The target is ribonuclease VapC9 from Candidatus Micrarchaeota.

Target sequence: MPPRPVILDTNFLLIPFQFKIDIFRELEYLIEVSHSYVISSKTIKELQKLGKLIGKNGMAARLALKLVIANEKKIETVESQEYVDDWIVDYAQKNNAIVCTNDSELRKRLRRLDIKVITMKSKSKLGYV

Starting minibinder sequence: MDEIEELERMLRRARALEREFREELREAERDDIDITEDDARHYIRLIERFIDELEEELERARR

In silico complex, binder last:
Amino acid sequence: MPPRPVILDTNFLLIPFQFKIDIFRELEYLIEVSHSYVISSKTIKELQKLGKLIGKNGMAARLALKLVIANEKKIETVESQEYVDDWIVDYAQKNNAIVCTNDSELRKRLRRLDIKVITMKSKSKLGYV
Amino acid sequence: MDEIEELERMLRRARALEREFREELREAERDDIDITEDDARHYIRLIERFIDELEEELERARR
Repeated sequence: MPPRPVILDTNFLLIPFQFKIDIFRELEYLIEVSHSYVISSKTIKELQKLGKLIGKNGMAARLALKLVIANEKKIETVESQEYVDDWIVDYAQKNNAIVCTNDSELRKRLRRLDIKVITMKSKSKLGYV
Repeated sequence: MDEIEELERMLRRARALEREFREELREAERDDIDITEDDARHYIRLIERFIDELEEELERARR
């Protein structure tokens, strides 16, 4: 029985450093089925680019990237040529994935297609939309 | 064989990344980046949790 894919976008990967939420611990609690994480290769590139910023935002991106790499057993990077939002929708439809995002426009697209979405509900809590 | 060896490789990489994680936080303190001690503890626990999970998996794989 393959684990259900859970897509993380760049902004979701920054949450642990912006709001002091351990998103992986919270997702283990919320998602009641066997699951694994998926990110686009473009998310890696975006974190690398953000990691060049000075100050707390650059540090957060560099730490987020290290966290992703350290969790290589549970996180798959998928090579993608598409715009990230289009890739997310296509991948989620094809693979019955759950999508973690705070982007309101992406969320609306996903919900119209009956794709499950997890978002920040507060500065300390994640939940299904 | 290969399950144990693969878990050992992953753990070595994760521990190296934890050392880099801690160095980033020491540099942030030196450079006056505005993070609290509580923030730093939270960030360290994020990577420590993954290392703990790998250690538990390795222990189970060894029996």

Every structure and effect described here rests on a computer model's assessment of the interface, not on measurement.

With the starting design as the parent sequence, what does L7N+H42W do?

Prediction: The variant is predicted to bind much more weakly, and the parent sequence stays. In binder helix 1, N7 hydrogen-bonds to target K73 where leucine packed against it. In helix 2, W42 spreads over target P16, K20, I21 and D22 but loses histidine's hydrogen bond to the P16 backbone. The salt bridge from binder D38 to target K20 also goes. Tryptophan may be too bulky here, although either substitution could be responsible.

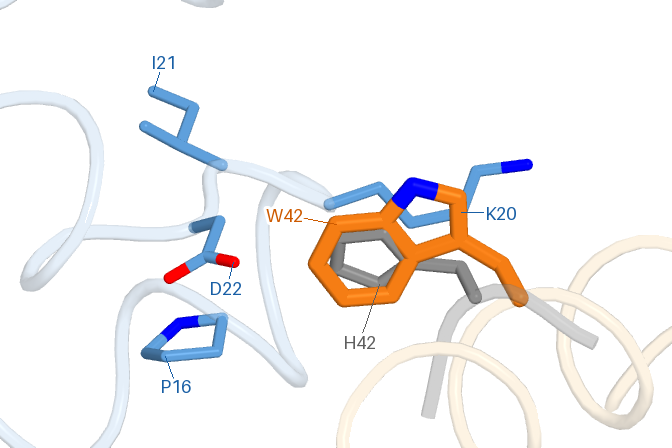
H42W beside target P16, K20, I21 and D22, with the old side chain gray, the new one orange and target residues blue. The close-ups each come from a single predicted structure, whose polar contacts are dashed; the description keeps to bonds found in a majority of the models.

How does L25D+Y43A compare with the parent sequence?

Prediction: The modelled interface deteriorates, so the pair is dropped. Y43, in binder helix 2, rests against target F17 and hydrogen-bonds to its backbone. Alanine touches target F17 and L63 but cannot make that bond. In helix 1, L25 only grazes target M59 and L63, and aspartate puts a charge beside this nonpolar patch. Both changes plausibly carry a cost.

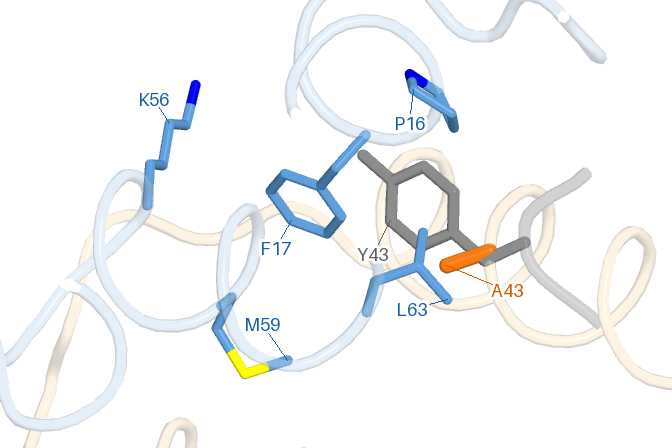
Y43A with target P16, F17, K56, M59 and L63.

What follows from H42Y+L46T, both in helix 2?

Prediction: The pair is predicted to be harmful and is not kept. Y42 exchanges histidine's bond to target P16 for hydrogen bonds to the backbone of target K20, I21 and D22. However, L46 covers target P16, F17, D22 and L67, whereas the smaller threonine reaches only L67. The lost packing may outweigh the added bonds.

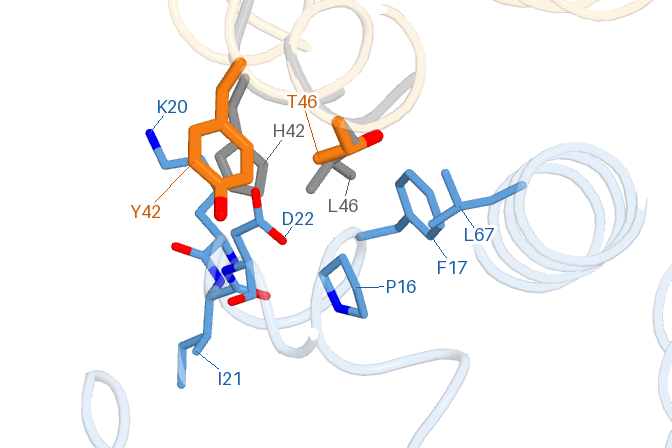
H42Y+L46T among target P16, F17, K20, I21, D22 and L67.

What is the effect of E20D+F21V in helix 1?

Prediction: Binding is predicted to be much weaker, and the parent sequence stands. D20 still lies against target K66, as glutamate did. V21 keeps phenylalanine's contacts with target L63 and K66 but falls short of target F17, and binder L46 loses target L67. A short, branched valine probably fills this hydrophobic space poorly, and both new residues are less suited to a helix.

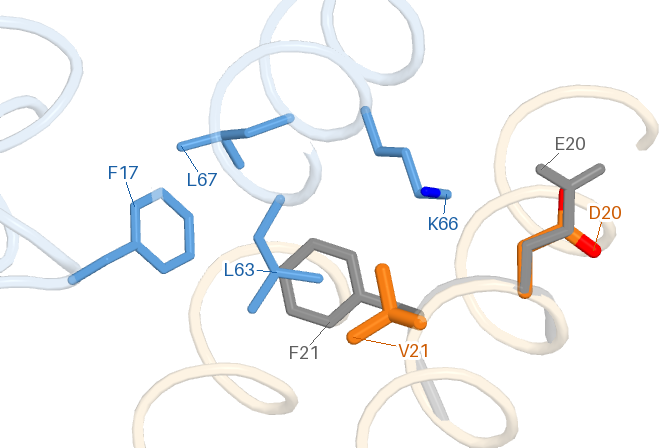
E20D+F21V with target F17, L63, K66 and L67.

How does the design respond to I35M+E57A?

Prediction: The pair is predicted to be tolerated, with no clear gain, so it is not adopted. In the binder's loop, M35 keeps isoleucine's contact with target M59 but not with K56. In helix 2, A57 gives up glutamate's salt bridge to target K73. That bridge appears dispensable, at least in this combination.

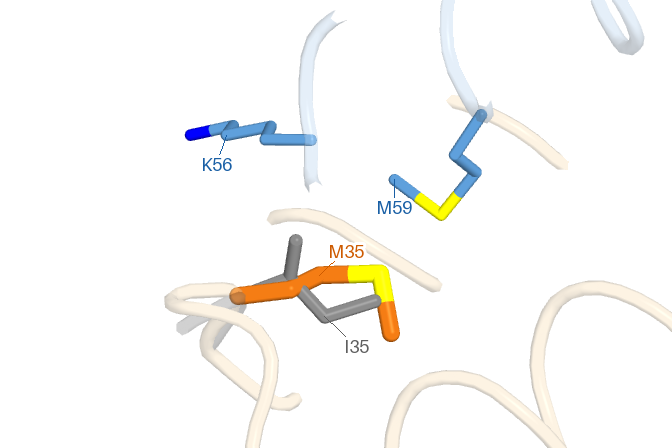
I35M next to target K56 and M59.

What happens with A28F+Y43I?

Prediction: The variant is predicted to bind more weakly and is set aside. In helix 1, A28 hardly reaches target M59, while phenylalanine meets G55, K56 and M59. I43 contacts target F17, K20 and L63 but lacks tyrosine's hydrogen bond to the F17 backbone. Binder L7 and A14 also lose their contacts with target K73 and A70. The new packing apparently fails to offset these losses.

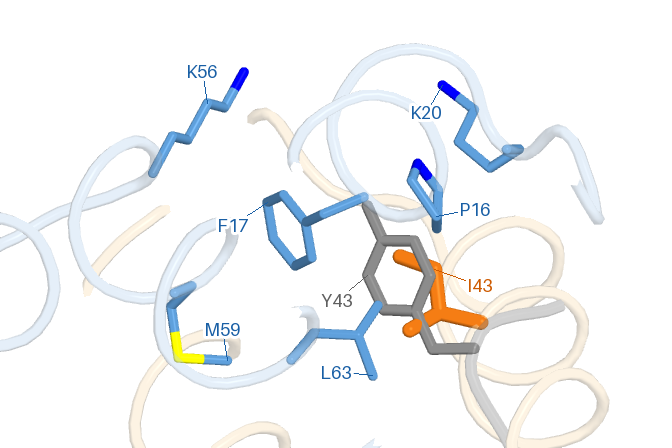
Y43I with nearby target residues, including F17, K20 and L63.

How does F21M+H42F fare?

Prediction: The variant is predicted to bind more tightly and becomes the parent sequence. M21 retains target L63 and K66 while losing F17. F42 gives up the hydrogen bond to target P16, keeps K20 and I21, and adds D22. A plain phenyl ring may suit this target loop, and flexible methionine may fit where valine did not, but the gain cannot be assigned to either substitution alone.

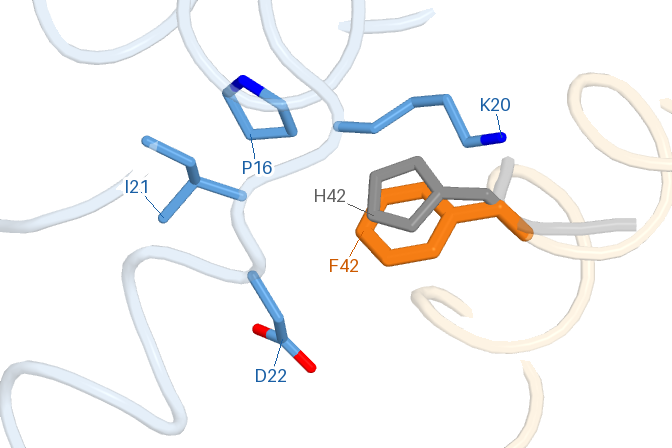
H42F beside target P16, K20, I21 and D22.

What does R9L+L25Y do to this parent sequence?

Prediction: The pair is predicted to be damaging and is discarded. R9, in helix 1, forms a salt bridge with target E72, whereas leucine finds no lasting partner. Y25 only brushes target M59, so its larger ring adds little over leucine. Losing the charge pair is a plausible cause.

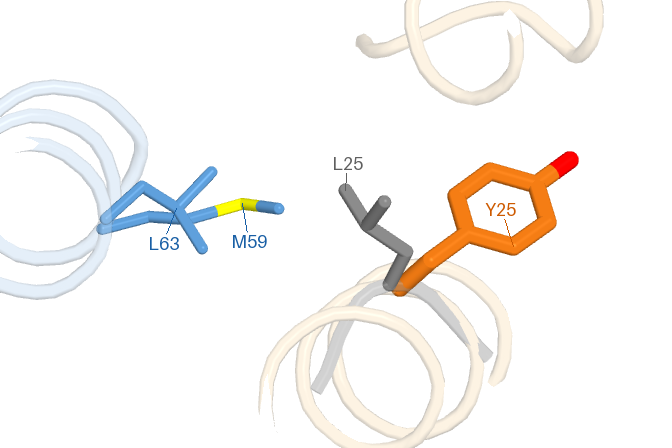
L25Y near target M59 and L63.

What comes of L17D+L46N, one substitution in each helix?

Prediction: The variant is predicted to bind far more weakly and is not kept. In the parent sequence, L17 sits against target K66, I69 and A70, and L46 against target F17, D22 and L67. The variant cannot be placed reliably on the target, so its contacts are unknown. Making both leucines polar probably removes hydrophobic support from both helices at once.

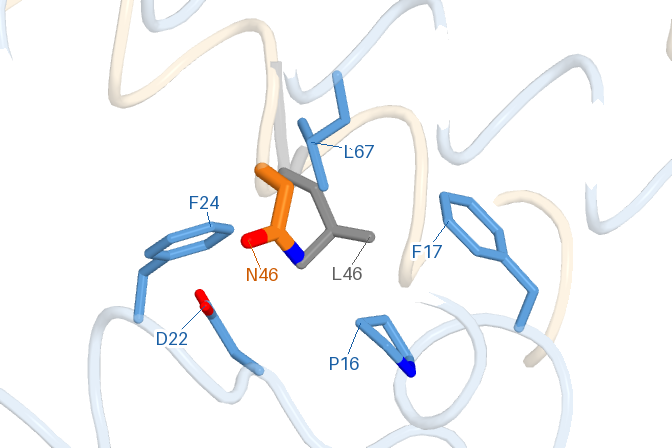
L46N, with the variant laid onto the parent's pose, among target P16, F17, D22, F24 and L67.

How does R9Y+L46H affect the interface?

Prediction: The modelled interface deteriorates sharply, leaving the parent sequence in place. Y9 loses arginine's salt bridge to target E72 and makes no stable contact instead. H46 still meets target D22 and L67 but trades F17 for P16. The polar ring may be a poor replacement for leucine on this largely nonpolar surface, compounding the loss at position 9.

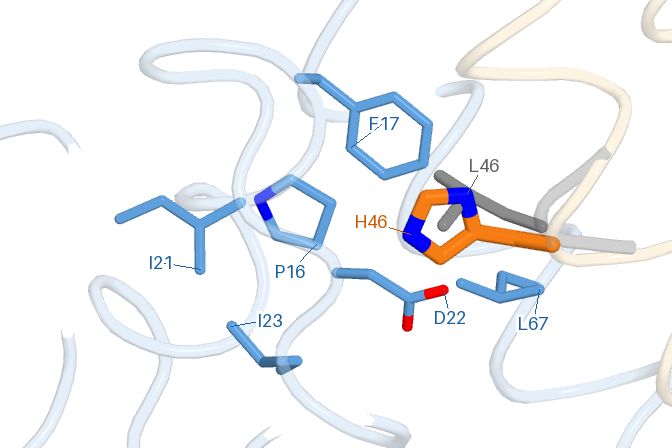
L46H with target residues including P16, F17, D22 and L67.

What is the outcome of E20G+E23A in helix 1?

Prediction: The pair is predicted to be harmless but offers no clear advantage, so the parent sequence is unchanged. G20 retains little of glutamate's contact with target K66, and binder position 23 has no consistent target partner before or after. Neither glutamate seems to contribute much in this design.

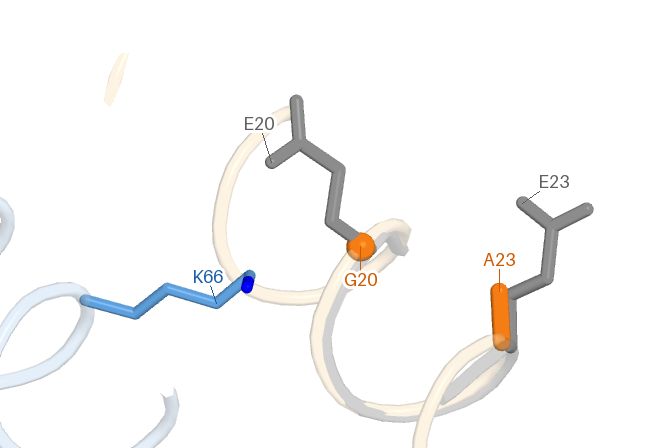
E20G+E23A shown with target K66.

Where does L17F+D38A leave the design?

Prediction: It is predicted to bind more weakly, and the pair is dropped. The new phenylalanine touches the same target residues as leucine, K66, I69 and A70, but neighboring binder A14 loses target A70. In helix 2, A38 gives up only a marginal contact with target K20. The larger ring may hold helix 1 away from the target, though the contacts do not settle this.

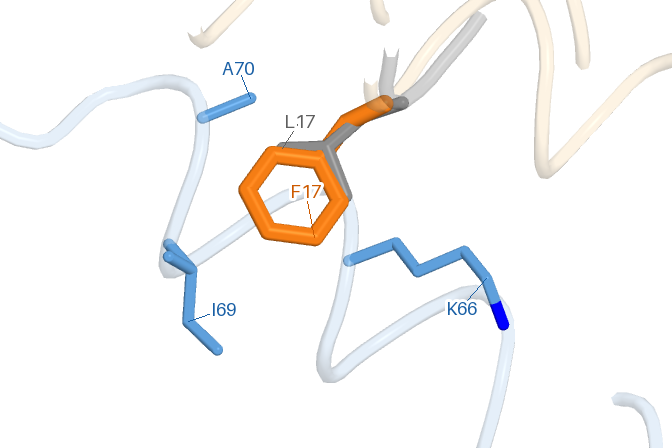
L17F against target K66, I69 and A70.

What does R9Q+L17W bring?

Prediction: The pair is predicted to be very harmful and is not carried forward. Q9 loses the salt bridge to target E72. W17 keeps target K66 and A70 but contacts L67 in place of I69, while binder L7 and M10 lose their packing against target K73 and E72, respectively. Tryptophan's bulk may dislodge this end of helix 1 just as a charge pair is removed.

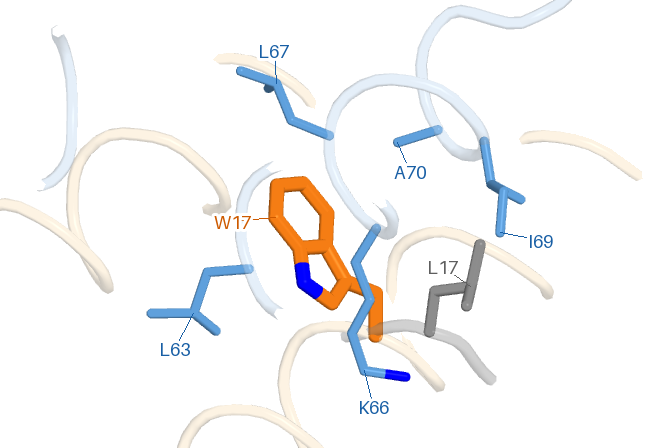
L17W among target L63, K66, L67, I69 and A70.

How does Y43R+E53A, in helix 2, compare with the parent sequence?

Prediction: The modelled interface deteriorates, so the parent sequence remains. R43 preserves both tyrosine's contact with target F17 and the hydrogen bond to its backbone. A53 loses a salt bridge with target K74, though it also removes a negative charge near target E28. Either that bridge matters, or position 43 needs the aromatic ring as well as the bond, or both.

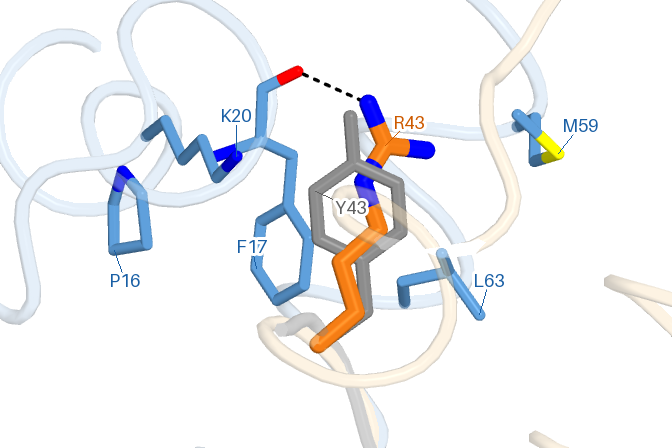
Y43R with target P16, F17, K20, M59 and L63.

What results from L46E+L54M?

Prediction: The pair is predicted to be damaging and is set aside. E46 keeps target L67 and reaches target F24, but it loses leucine's contact with F17 and brings a negative charge close to target D22. Farther along helix 2, M54 leans on target K73 just as leucine did. Charge repulsion and reduced hydrophobicity at position 46 are the likelier explanation.

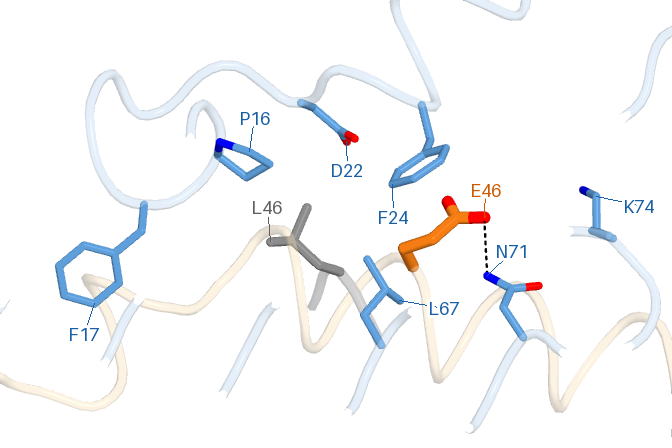
L46E with target residues including F17, D22, F24 and L67.

What is the effect of E24I+F50V?

Prediction: The modelled interface improves, and this variant becomes the parent sequence. In helix 1, I24 gives up glutamate's salt bridges to target R62 and K66 and its contact with M59, and instead nestles against R62, L63 and K66. The long hydrocarbon stems of arginine and lysine can suit a nonpolar partner. Binder E20 now pairs with target K66, M21 reaches target F17, and L25 meets target L63. In helix 2, V50 keeps target A70 and N71 but loses F24 and L67. Better packing around target L63 may explain the gain, though neither substitution is tested alone.

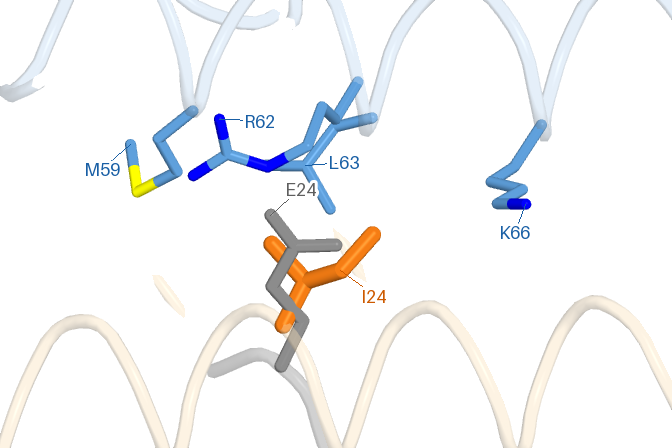
E24I beside target M59, R62, L63 and K66.

How does this parent sequence respond to A28S+D39I?

Prediction: The variant is predicted to bind more weakly and is not adopted. S28 loses alanine's contact with target M59. In helix 2, I39 touches target F17 and K20 but cannot reproduce aspartate's salt bridge to K20, and binder M21 slips away from target F17 and K66. Here the charge pair may be worth more than added nonpolar surface.

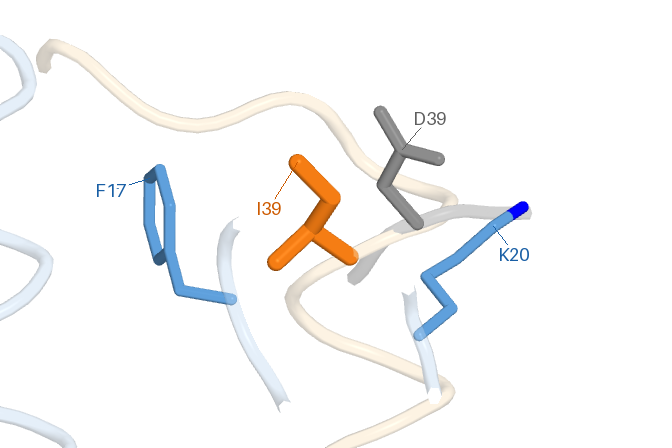
D39I next to target F17 and K20.

What happens with R13E+E53M?

Prediction: The pair is predicted to be harmful, so the parent sequence is retained. In helix 1, R13 forms a salt bridge with target E72. Glutamate there touches target I69 but faces E72 with a like charge. M53 merely skims target K74, losing a second salt bridge. Poorer charge matching is the probable cause.

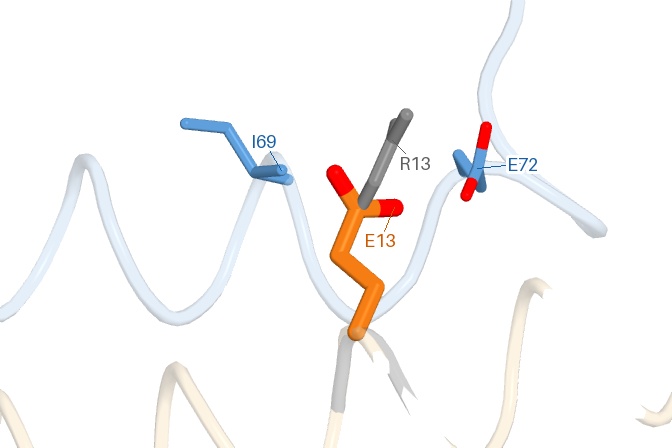
R13E near target I69 and E72.

The best design overall carries F21M+E24I+H42F+F50V. It is predicted to bind much more tightly than the starting design, and its interface is modelled with confidence.

Final sequence: MDEIEELERMLRRARALEREMREILREAERDDIDITEDDARFYIRLIERVIDELEEELERARR

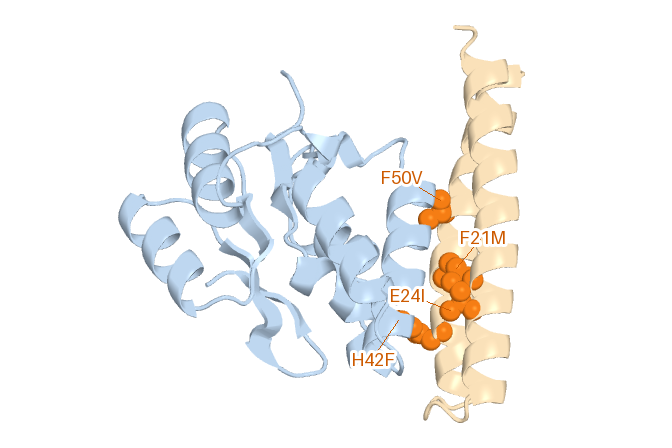
The final complex, with the target pale blue, the binder pale orange and the side chains of F21M+E24I+H42F+F50V as orange spheres.

What does this target want from a binder? The predictions favor a hydrophobic center flanked by matching charges, although paired substitutions make each position's role an inference. On helix 1, they favor leucine at 17 against target K66, I69 and A70, with methionine at 21 and isoleucine at 24 around target L63. On helix 2, they favor phenylalanine at 42 along the target's K20 to D22 loop, tyrosine at 43 for packing and a backbone hydrogen bond at target F17, and leucine at 46 between target F17, D22 and L67. Valine suffices at 50 when paired with I24.

Around this center, the predictions favor binder R9 and R13 facing target E72, D39 facing target K20, and E53 facing target K74. Binder positions 20, 23, 35 and 57 appear more forgiving in the designs where they are changed. The predictions argue against polar or charged residues at 46, aspartate or large aromatic rings at 17, valine at 21, tryptophan at 42, and replacing Y43 or either arginine opposite target E72.